The target is a GYD domain-containing protein from a SAR202 cluster bacterium.

Target sequence: MPRFILELAPSNGFYKSLVDNPRDRMTELAPVMQQAGLTWEQRYYVVGENKLIDIVSGDSDAVQALLLAVMSSPGFASATCRQITTSAETVPILQRAKESSFRPPSSS

Starting nanobody (VHH), numbered sequentially along the chain: QVQLVESGGGLVQPGGRLRLSCAASGFLKGYLALQWYRQSPGTERELVAAIYILDDETDYGDSVKGRFTISRDNAKTTVYLEMNSLKPEDTATYYCSARNFKGEYWGRGTQVTVSS

Predicted complex (target, then binder):
Amino acid sequence: MPRFILELAPSNGFYKSLVDNPRDRMTELAPVMQQAGLTWEQRYYVVGENKLIDIVSGDSDAVQALLLAVMSSPGFASATCRQITTSAETVPILQRAKESSFRPPSSS
Amino acid sequence: QVQLVESGGGLVQPGGRLRLSCAASGFLKGYLALQWYRQSPGTERELVAAIYILDDETDYGDSVKGRFTISRDNAKTTVYLEMNSLKPEDTATYYCSARNFKGEYWGRGTQVTVSS
């Protein structure tokens, strides 16, 4: 299942809402992520910046639908999404690269 | 099947208050927006208030800003509209709406009438 890193910049209202009513947004938004068909690994708040990091996995069209919903929300200034792989997930990808036919000729 | 059911409408004098409720029956999960709309005869529906879940923002129509408050129950898909300082111009059918990734759902409406 493909994994993605989402970086979001929410509006000032987002933080004020959470300061006024402290709560775990992952619990609150879990039904949204489930309805989108996504597995939500973790949300990180970047200390000292206006940035949220969400690690999600799922089909690329499901992630794109979530990104478009975020970009259509009035309270996000920016959103980016990139596919990522863990160190362990990358091992079979490295094996496929090793097995590719591209080899430079030997010099002599 | 998802159904939205509004309640709390009625007849109230100018300056009065009402609290509308909207409850989902069925399988509404993972909503992106919860909204109240209103419509008077001969007009188009207009947005009264909204909660957007992804950014936790609220929005209000200009004519109700400062007088109406939208809220929701933390554990449920119940949404409320607190209506204060009601005016005859607020007379309308009020509709609850919810949107998720599958579609948009509407209630049948509840009547609010503001007159002496």
């Amino acid at each position: 299942m493909p994994r993605f890193i989402l970086e979001l910049a929410p509006s000032n209202g987002f933080y004020k809402s959470l300061v006024d009513n402290p709560r775990d947004r992952m619990t609150e938004l879990a039904p949204v992520m489930q309805q989108a068909g996504l597995t939500w690994e973790q949300r990180y708040y970047v200390v000292g910046e206006n940035k949220l990091i969400d690690i999600v996995s799922g089909d690329s069209d499901a992630v794109q639908a979530l990104l478009l919903a975020v970009m259509s929300s009035p309270g996000f200034a920016s959103a980016t999404c990139r596919q990522i792989t863990t160190s362990a997930e990358t091992v079979p990808i490295l094996q496929r690269a090793k097995e590719s036919s591209f080899r430079p000729p030997s010099s002599s | 099947q998802v159904q939205l059911v509004e309640s709390g409408g009625g007849l109230v004098q100018p300056g009065g208050r009402l609290r509308l409720s909207c409850a989902a029956s069925g399988f509404l999960k993972g909503y992106l927006a919860l909204q109240w709309y209103r419509q008077s005869p001969g007009t188009e529906r207009e947005l009264v208030a909204a909660i957007y879940i992804l950014d936790d923002e609220t929005d209000y129509g200009d004519s109700v800003k400062g007088r109406f408050t939208i809220s929701r129950d933390n554990a449920k898909t119940t949404v409320y509209l607190e209506m204060n300082s009601l005016k005859p111009e607020d007379t309308a059918t009020y509709y609850c709406s919810a949107r998720n990734f599958k579609g948009e759902y509407w209630g049948r409406g509840t009547q609010v009438t503001v007159s002496s």

All structures and binding outcomes here are computed predictions, not measurements.

The first mutant combines L32M in CDR1, L54Y in CDR2 and F101Y in CDR3. Predicted binding deteriorates sharply against the starting design, which serves as the reference. The original residues all touch the target's A69, with L54 also reaching V70 and F101 reaching Q35, A36, A65 and L66. The mutant cannot be placed reliably. Extra bulk and hydroxyl groups may suit this mostly nonpolar surface poorly, but the three effects cannot be separated.

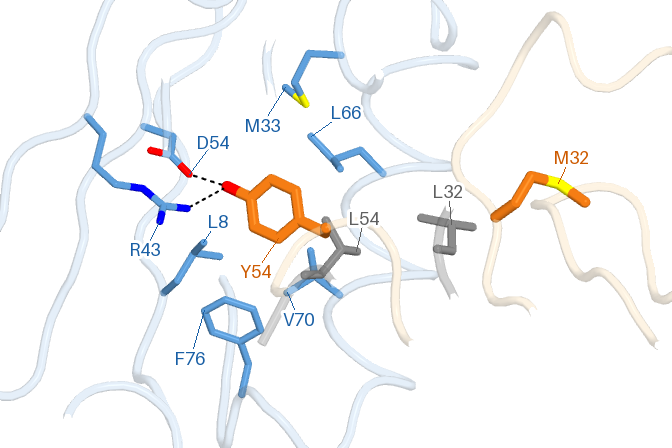
L54Y and L32M near target M33, L66, V70 and F76, with old side chains gray, new ones orange and target residues blue. These views use one predicted model apiece and draw its polar contacts as dashes; the text goes by what most predictions agree on, which may be fewer bonds.

G30L, in CDR1, gives a weaker predicted binder than the reference. G30 only grazes the target's P31, V32 and Q35, and the mutant has no dependable pose. Leucine may be too large for that gap or may disturb the shape of the loop.

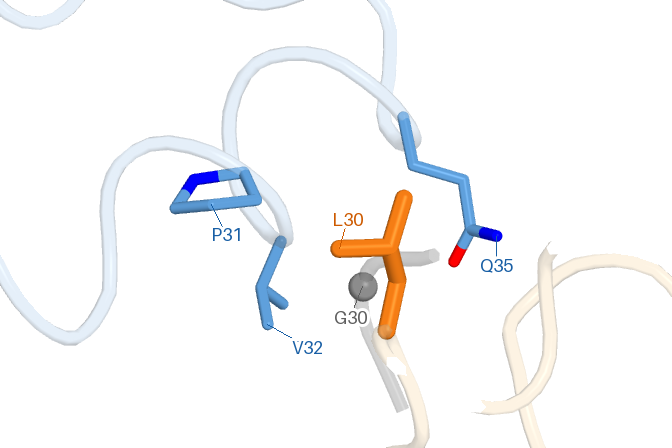
G30L beside target P31, V32 and Q35.

The complex with K29S, G30P and F101W is modelled as less tight than the reference. K29 and G30 lie at the edge of the interface, whereas F101 sits among several target side chains and hydrogen-bonds through its backbone to target Q35. Tryptophan could overfill that site, though the mutant's placement is too uncertain to tell.

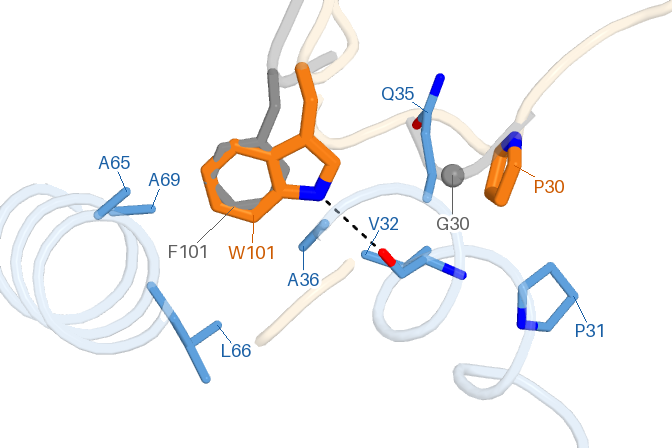
F101W and G30P with target P31, V32, Q35, A36, A65, L66 and A69.

The mutant with G30P and the CDR2 mutations D55F and E57I is expected to bind about as strongly as the reference, and is not kept. P30 rests against the target's P31, V32 and Q35, so proline can be accommodated here. F55 gives up a hydrogen bond to the backbone of target G75 but spreads onto P10, F14, V70 and S73. I57 trades a hydrogen bond to target S11 for contact with G13 and P74. The gains may be offset by these lost bonds and by contacts that the binder's L32, I53 and F101 lose.

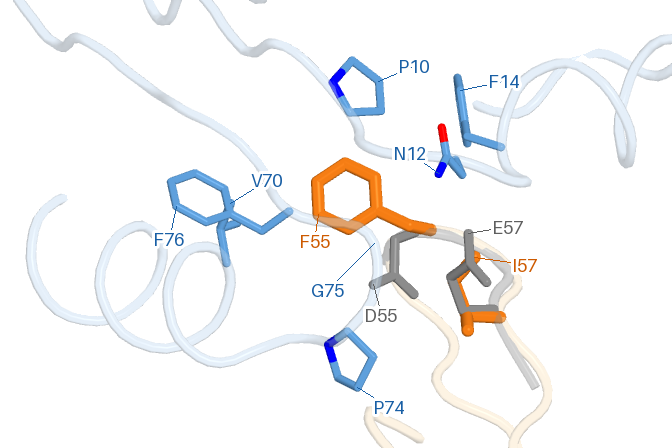
D55F and E57I with target P10, F14, V70, P74, G75 and F76.

For D56N, in CDR2, the computed effect on binding is unfavorable. D56 hydrogen-bonds to the target's S17 and forms a salt bridge with its R23, while the mutant yields no trustworthy pose. Asparagine has nearly the same shape as aspartate, so the negative charge is probably what matters.

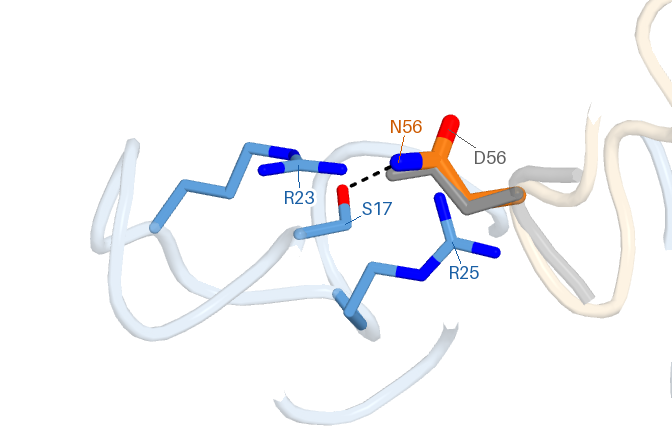
D56N near target S17, R23 and R25.

After K29D and Y31F in CDR1 and K102S in CDR3, predicted binding improves, and this mutant becomes the reference. Where K29 merely brushed the target's Q35, D29 lies against its P31. S102 turns a simple contact with Q35 into a hydrogen bond, and F31, like the tyrosine, hardly reaches target V32. The binder's framework R72 loses both a salt bridge to target E28 and a potentially repulsive approach to R25, and I53 leaves target L29. Shorter polar side chains may fit this edge better than lysines, but this mutant alone cannot apportion the gain.

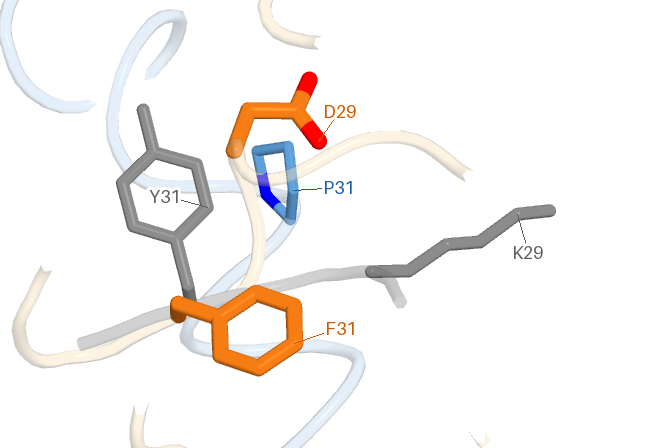
K29D and Y31F with target P31, the old binder laid onto the new pose.

D29L with L54I makes a much weaker predicted binder than the reference. The binder's L29 loses the contact with target P31. I54 keeps the backbone hydrogen bond to target R25 and still touches V70, but exchanges L66 and A69 for F76. The binder's F101 also loses its hold on target Q35, although R72 regains its salt bridge. Isoleucine branches closer to the backbone than leucine, which may shift how the binder sits.

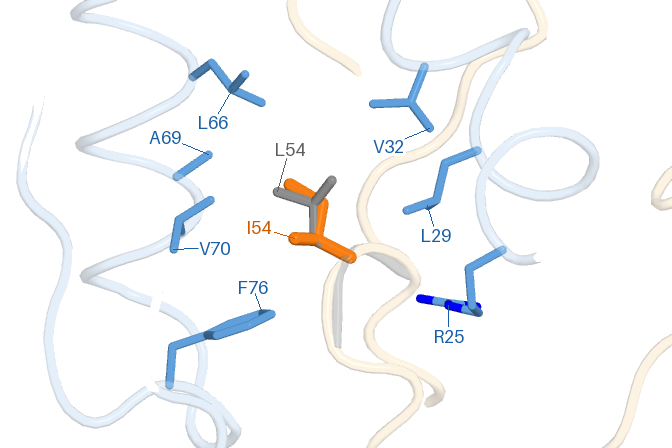
L54I among target R25, L29, L66, A69, V70 and F76.

With L32F, the complex is predicted to be tighter, and the mutation is carried into the reference. Both leucine and phenylalanine sit on the target's A69, and the binder's F101 loses its packing against target Q35 while keeping the hydrogen bond. These contacts do not explain the gain, though a broad ring may cover the small alanine more fully.

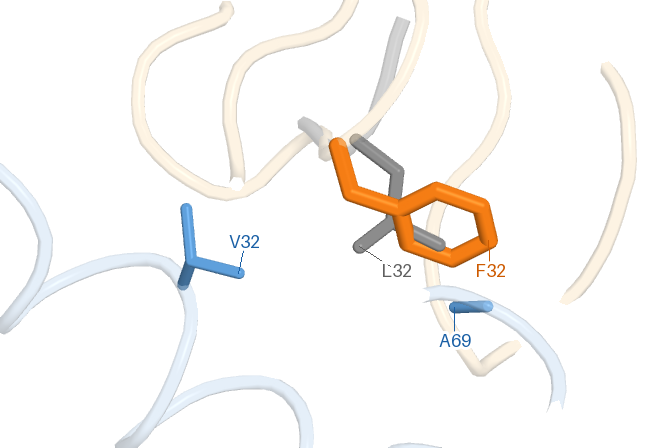
L32F next to target V32 and A69.

The D56L, F101I mutant is expected to bind far less strongly than the reference. L56 touches the target's F14, S17, L18 and R25 but can make neither the hydrogen bond to S17 nor the salt bridge to R23. I101 retains target A36 and A65 while losing L66, A69 and the backbone bond to Q35. Nearby, the binder's L54 shifts and D55 loses a hydrogen bond to target S73. The new nonpolar contacts apparently cannot make up for weakening two anchors.

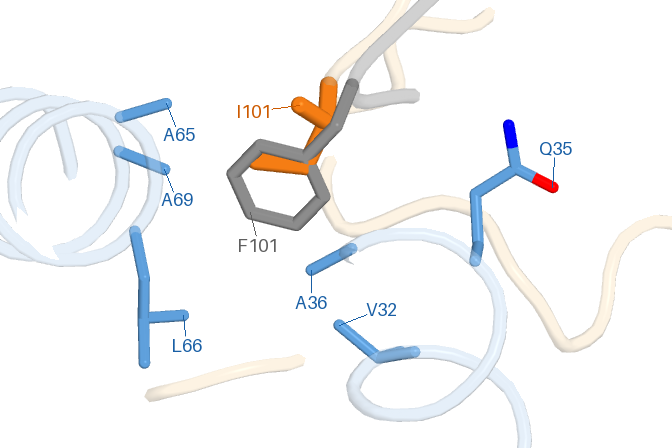
F101I with target V32, Q35, A36, A65, L66 and A69.

Together, D29N, E57V and S102K are neutral for predicted binding, and the reference stays. N29 keeps the contact with target P31. V57 loses the hydrogen bond to target S11, and K102 the one to Q35, leaving both only lightly in touch. Neither bond seems essential, although opposing effects could be cancelling.

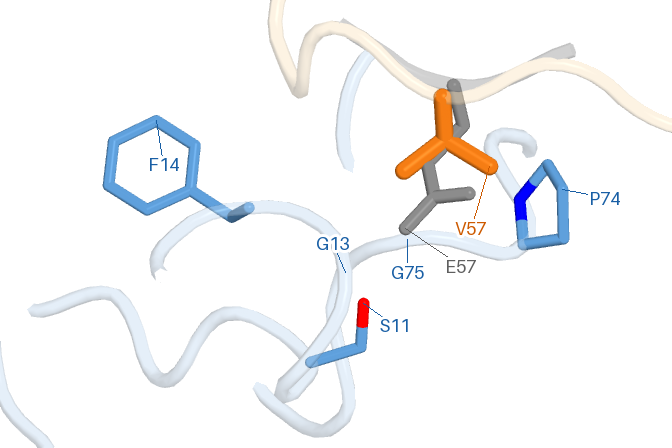
E57V near target S11, G13, F14, P74 and G75.

Modelled binding falls steeply after G30L, F31W and F101Q, and the mutant is not adopted. G30 and F31 have little contact with the target, while F101 covers its A36, A65, L66 and A69. No reliable pose emerges. Leucine at 30 is already unfavorable alone in the starting design, and a polar glutamine at 101 probably adds to the cost.

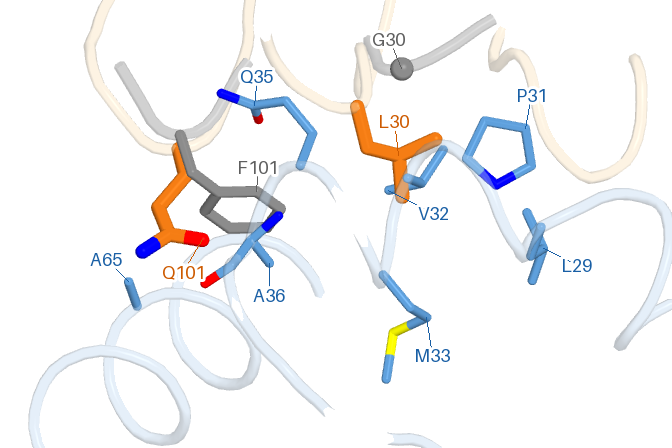
F101Q and G30L with target P31, V32, Q35, A36 and A65, the mutant laid onto the earlier design's pose.

F31G with the CDR2 mutation Y52L yields a far weaker predicted binder than the reference. Y52 lies against the target's S73 and P74, and aromatic rings often stack well on proline. F31 scarcely meets the target but may support CDR1, which glycine would loosen. With the mutant's position unresolved, either loss could be responsible.

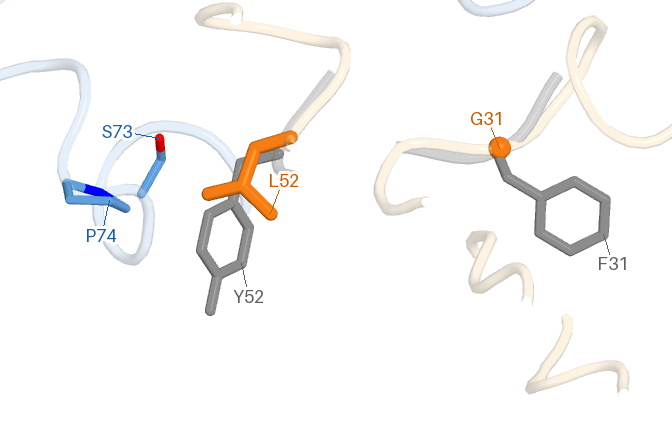
Y52L and F31G with target S73 and P74.

The complex carrying L54G, D55L and D56S is computed to be much less tight than the reference, and has no convincing pose. Glycine removes the side chain that covers the target's L66, A69 and V70. Leucine cannot repeat the hydrogen bonds from D55 to target S73 and G75, and serine cannot form the salt bridge to target R23. Much of the grip of CDR2 is probably lost at once.

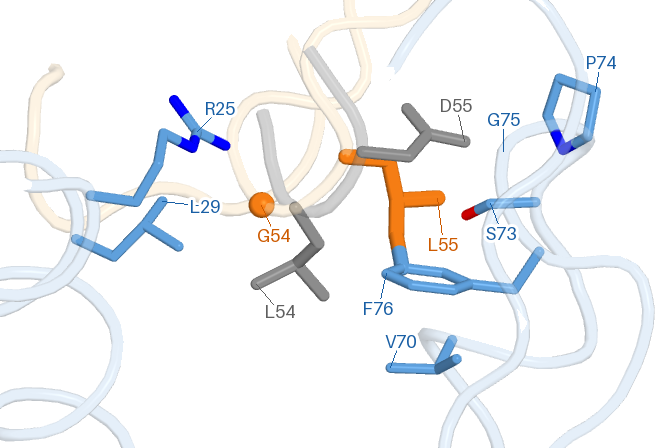
D55L and L54G with target R25, L29, V70, S73, P74, G75 and F76.

The D29K mutant, which restores the starting lysine, is expected to bind less strongly than the reference. K29 only skims the target's P31 and Q35, whereas D29 rests on P31. The binder's R72 returns to its position near target E28 and R25, regaining both the salt bridge and the like-charge approach. This single reversal suggests that replacing K29 supplies at least part of the earlier gain from K29D, Y31F and K102S.

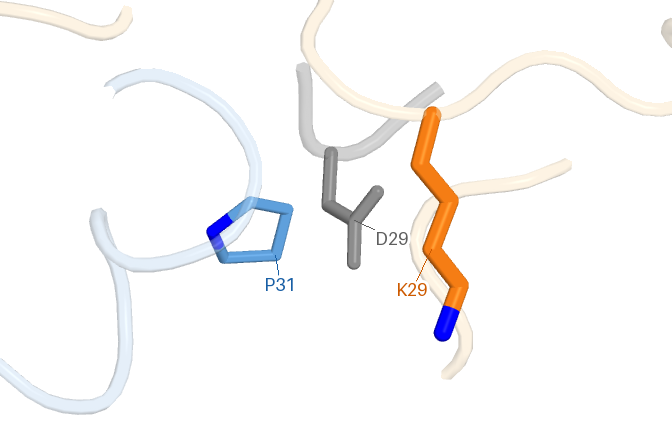
D29K with target P31, the old binder laid onto the new pose.

For L54E with D56Y, the predicted effect is strongly unfavorable relative to the reference. The mutant cannot be positioned with confidence. Glutamate would bring a charge to the nonpolar patch of target L66, A69 and V70, while tyrosine removes the charge that pairs with target R23. Both run against the local chemistry.

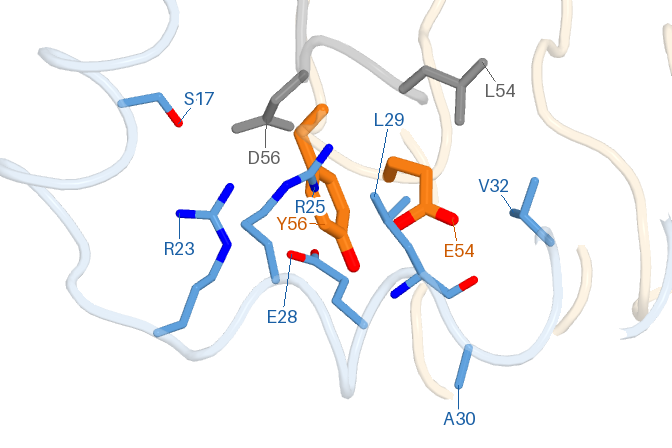
L54E and D56Y with target S17, R23, R25, E28, L29 and V32, the mutant laid onto the earlier design's pose.

Predicted binding improves after D55M and E57V, and both pass into the reference. M55 gives up hydrogen bonds to the target's S73 and G75 and nestles against P10, V70 and G75. V57 drops the bond to target S11 and lies on P74 and G75, and the binder's D59 now reaches P74 too. This surface seems to accept nonpolar packing in place of acidic side chains, which are costly to strip of water. E57V also appears in a neutral mutant, so methionine may be the key, but it is not tested alone.

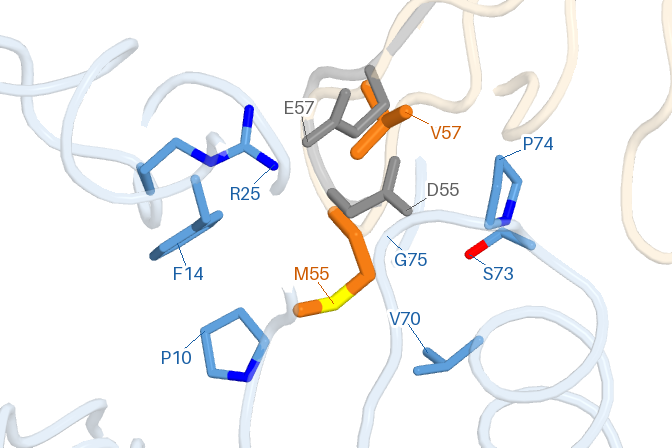
D55M and E57V with target P10, F14, V70, S73, P74 and G75.

D29T gives a predicted binder comparable to the reference, and is not retained. Threonine touches the target's P31 as aspartate does. Taken with the asparagine and lysine results, this suggests that the position favors a short polar side chain and needs no negative charge.

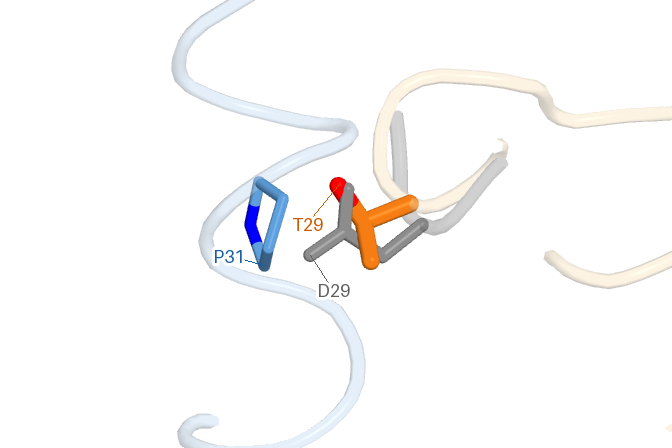
D29T beside target P31.

With Y52W, N100Y and F101D, the modelled complex is far less tight than the reference. Y52 and the CDR3 residue N100 normally lie against target S73/P74 and Q35, respectively, where larger rings may crowd the fit. Aspartate at 101 would put a charge among the target's A36, A65, L66 and A69. No credible pose is available to distinguish these explanations.

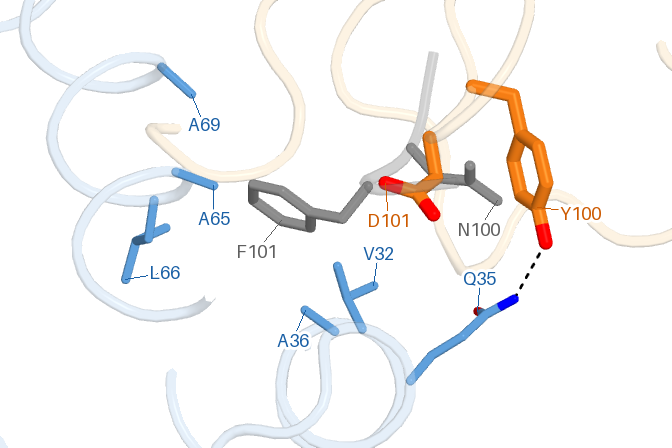
F101D and N100Y with target V32, Q35, A36, A65, L66 and A69.

The best design overall carries K29D, Y31F, L32F, D55M, E57V and K102S. It is predicted to bind far better than the starting nanobody, with a confidently modelled interface.

Final sequence: QVQLVESGGGLVQPGGRLRLSCAASGFLDGFFALQWYRQSPGTERELVAAIYILMDVTDYGDSVKGRFTISRDNAKTTVYLEMNSLKPEDTATYYCSARNFSGEYWGRGTQVTVSS

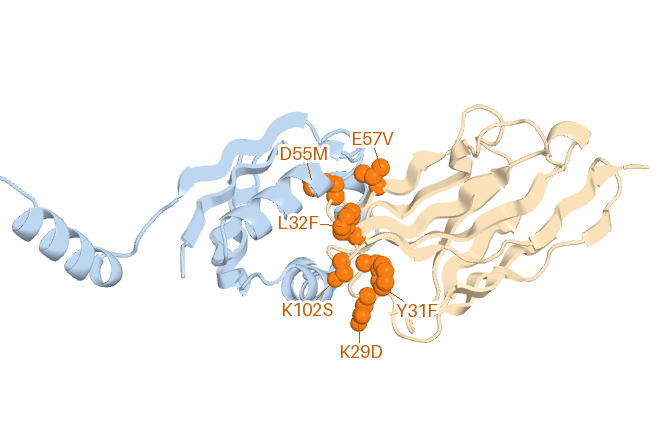
The whole final complex, with the target pale blue, the binder pale orange and side chains that differ from the start as orange spheres.

Against this target, the predictions favor a nonpolar center held by a few polar anchors. Binder F32, L54 and F101 cover the helical surface around target A65, L66, A69 and V70. Phenylalanine outperforms leucine at 32, and every mutant altering L54 or F101 fares worse, though always with other mutations present. Binder Y52, M55 and V57 suit the region around target P10 and S73 to G75, where an aromatic ring and moderately sized nonpolar side chains are favored.

The favored anchors are aspartate at binder position 56, facing target S17 and R23, and the backbone hydrogen bonds from binder I53 and L54 to target R25 and from F101 to Q35. At the edge, a short polar residue suits binder position 29, and S102 offers a hydrogen bond to target Q35 that appears optional. The predictions argue against neutralizing D56, placing lysine at 29 or leucine at 30, and, less directly, introducing polar, charged or reshaped side chains at 54 and 101.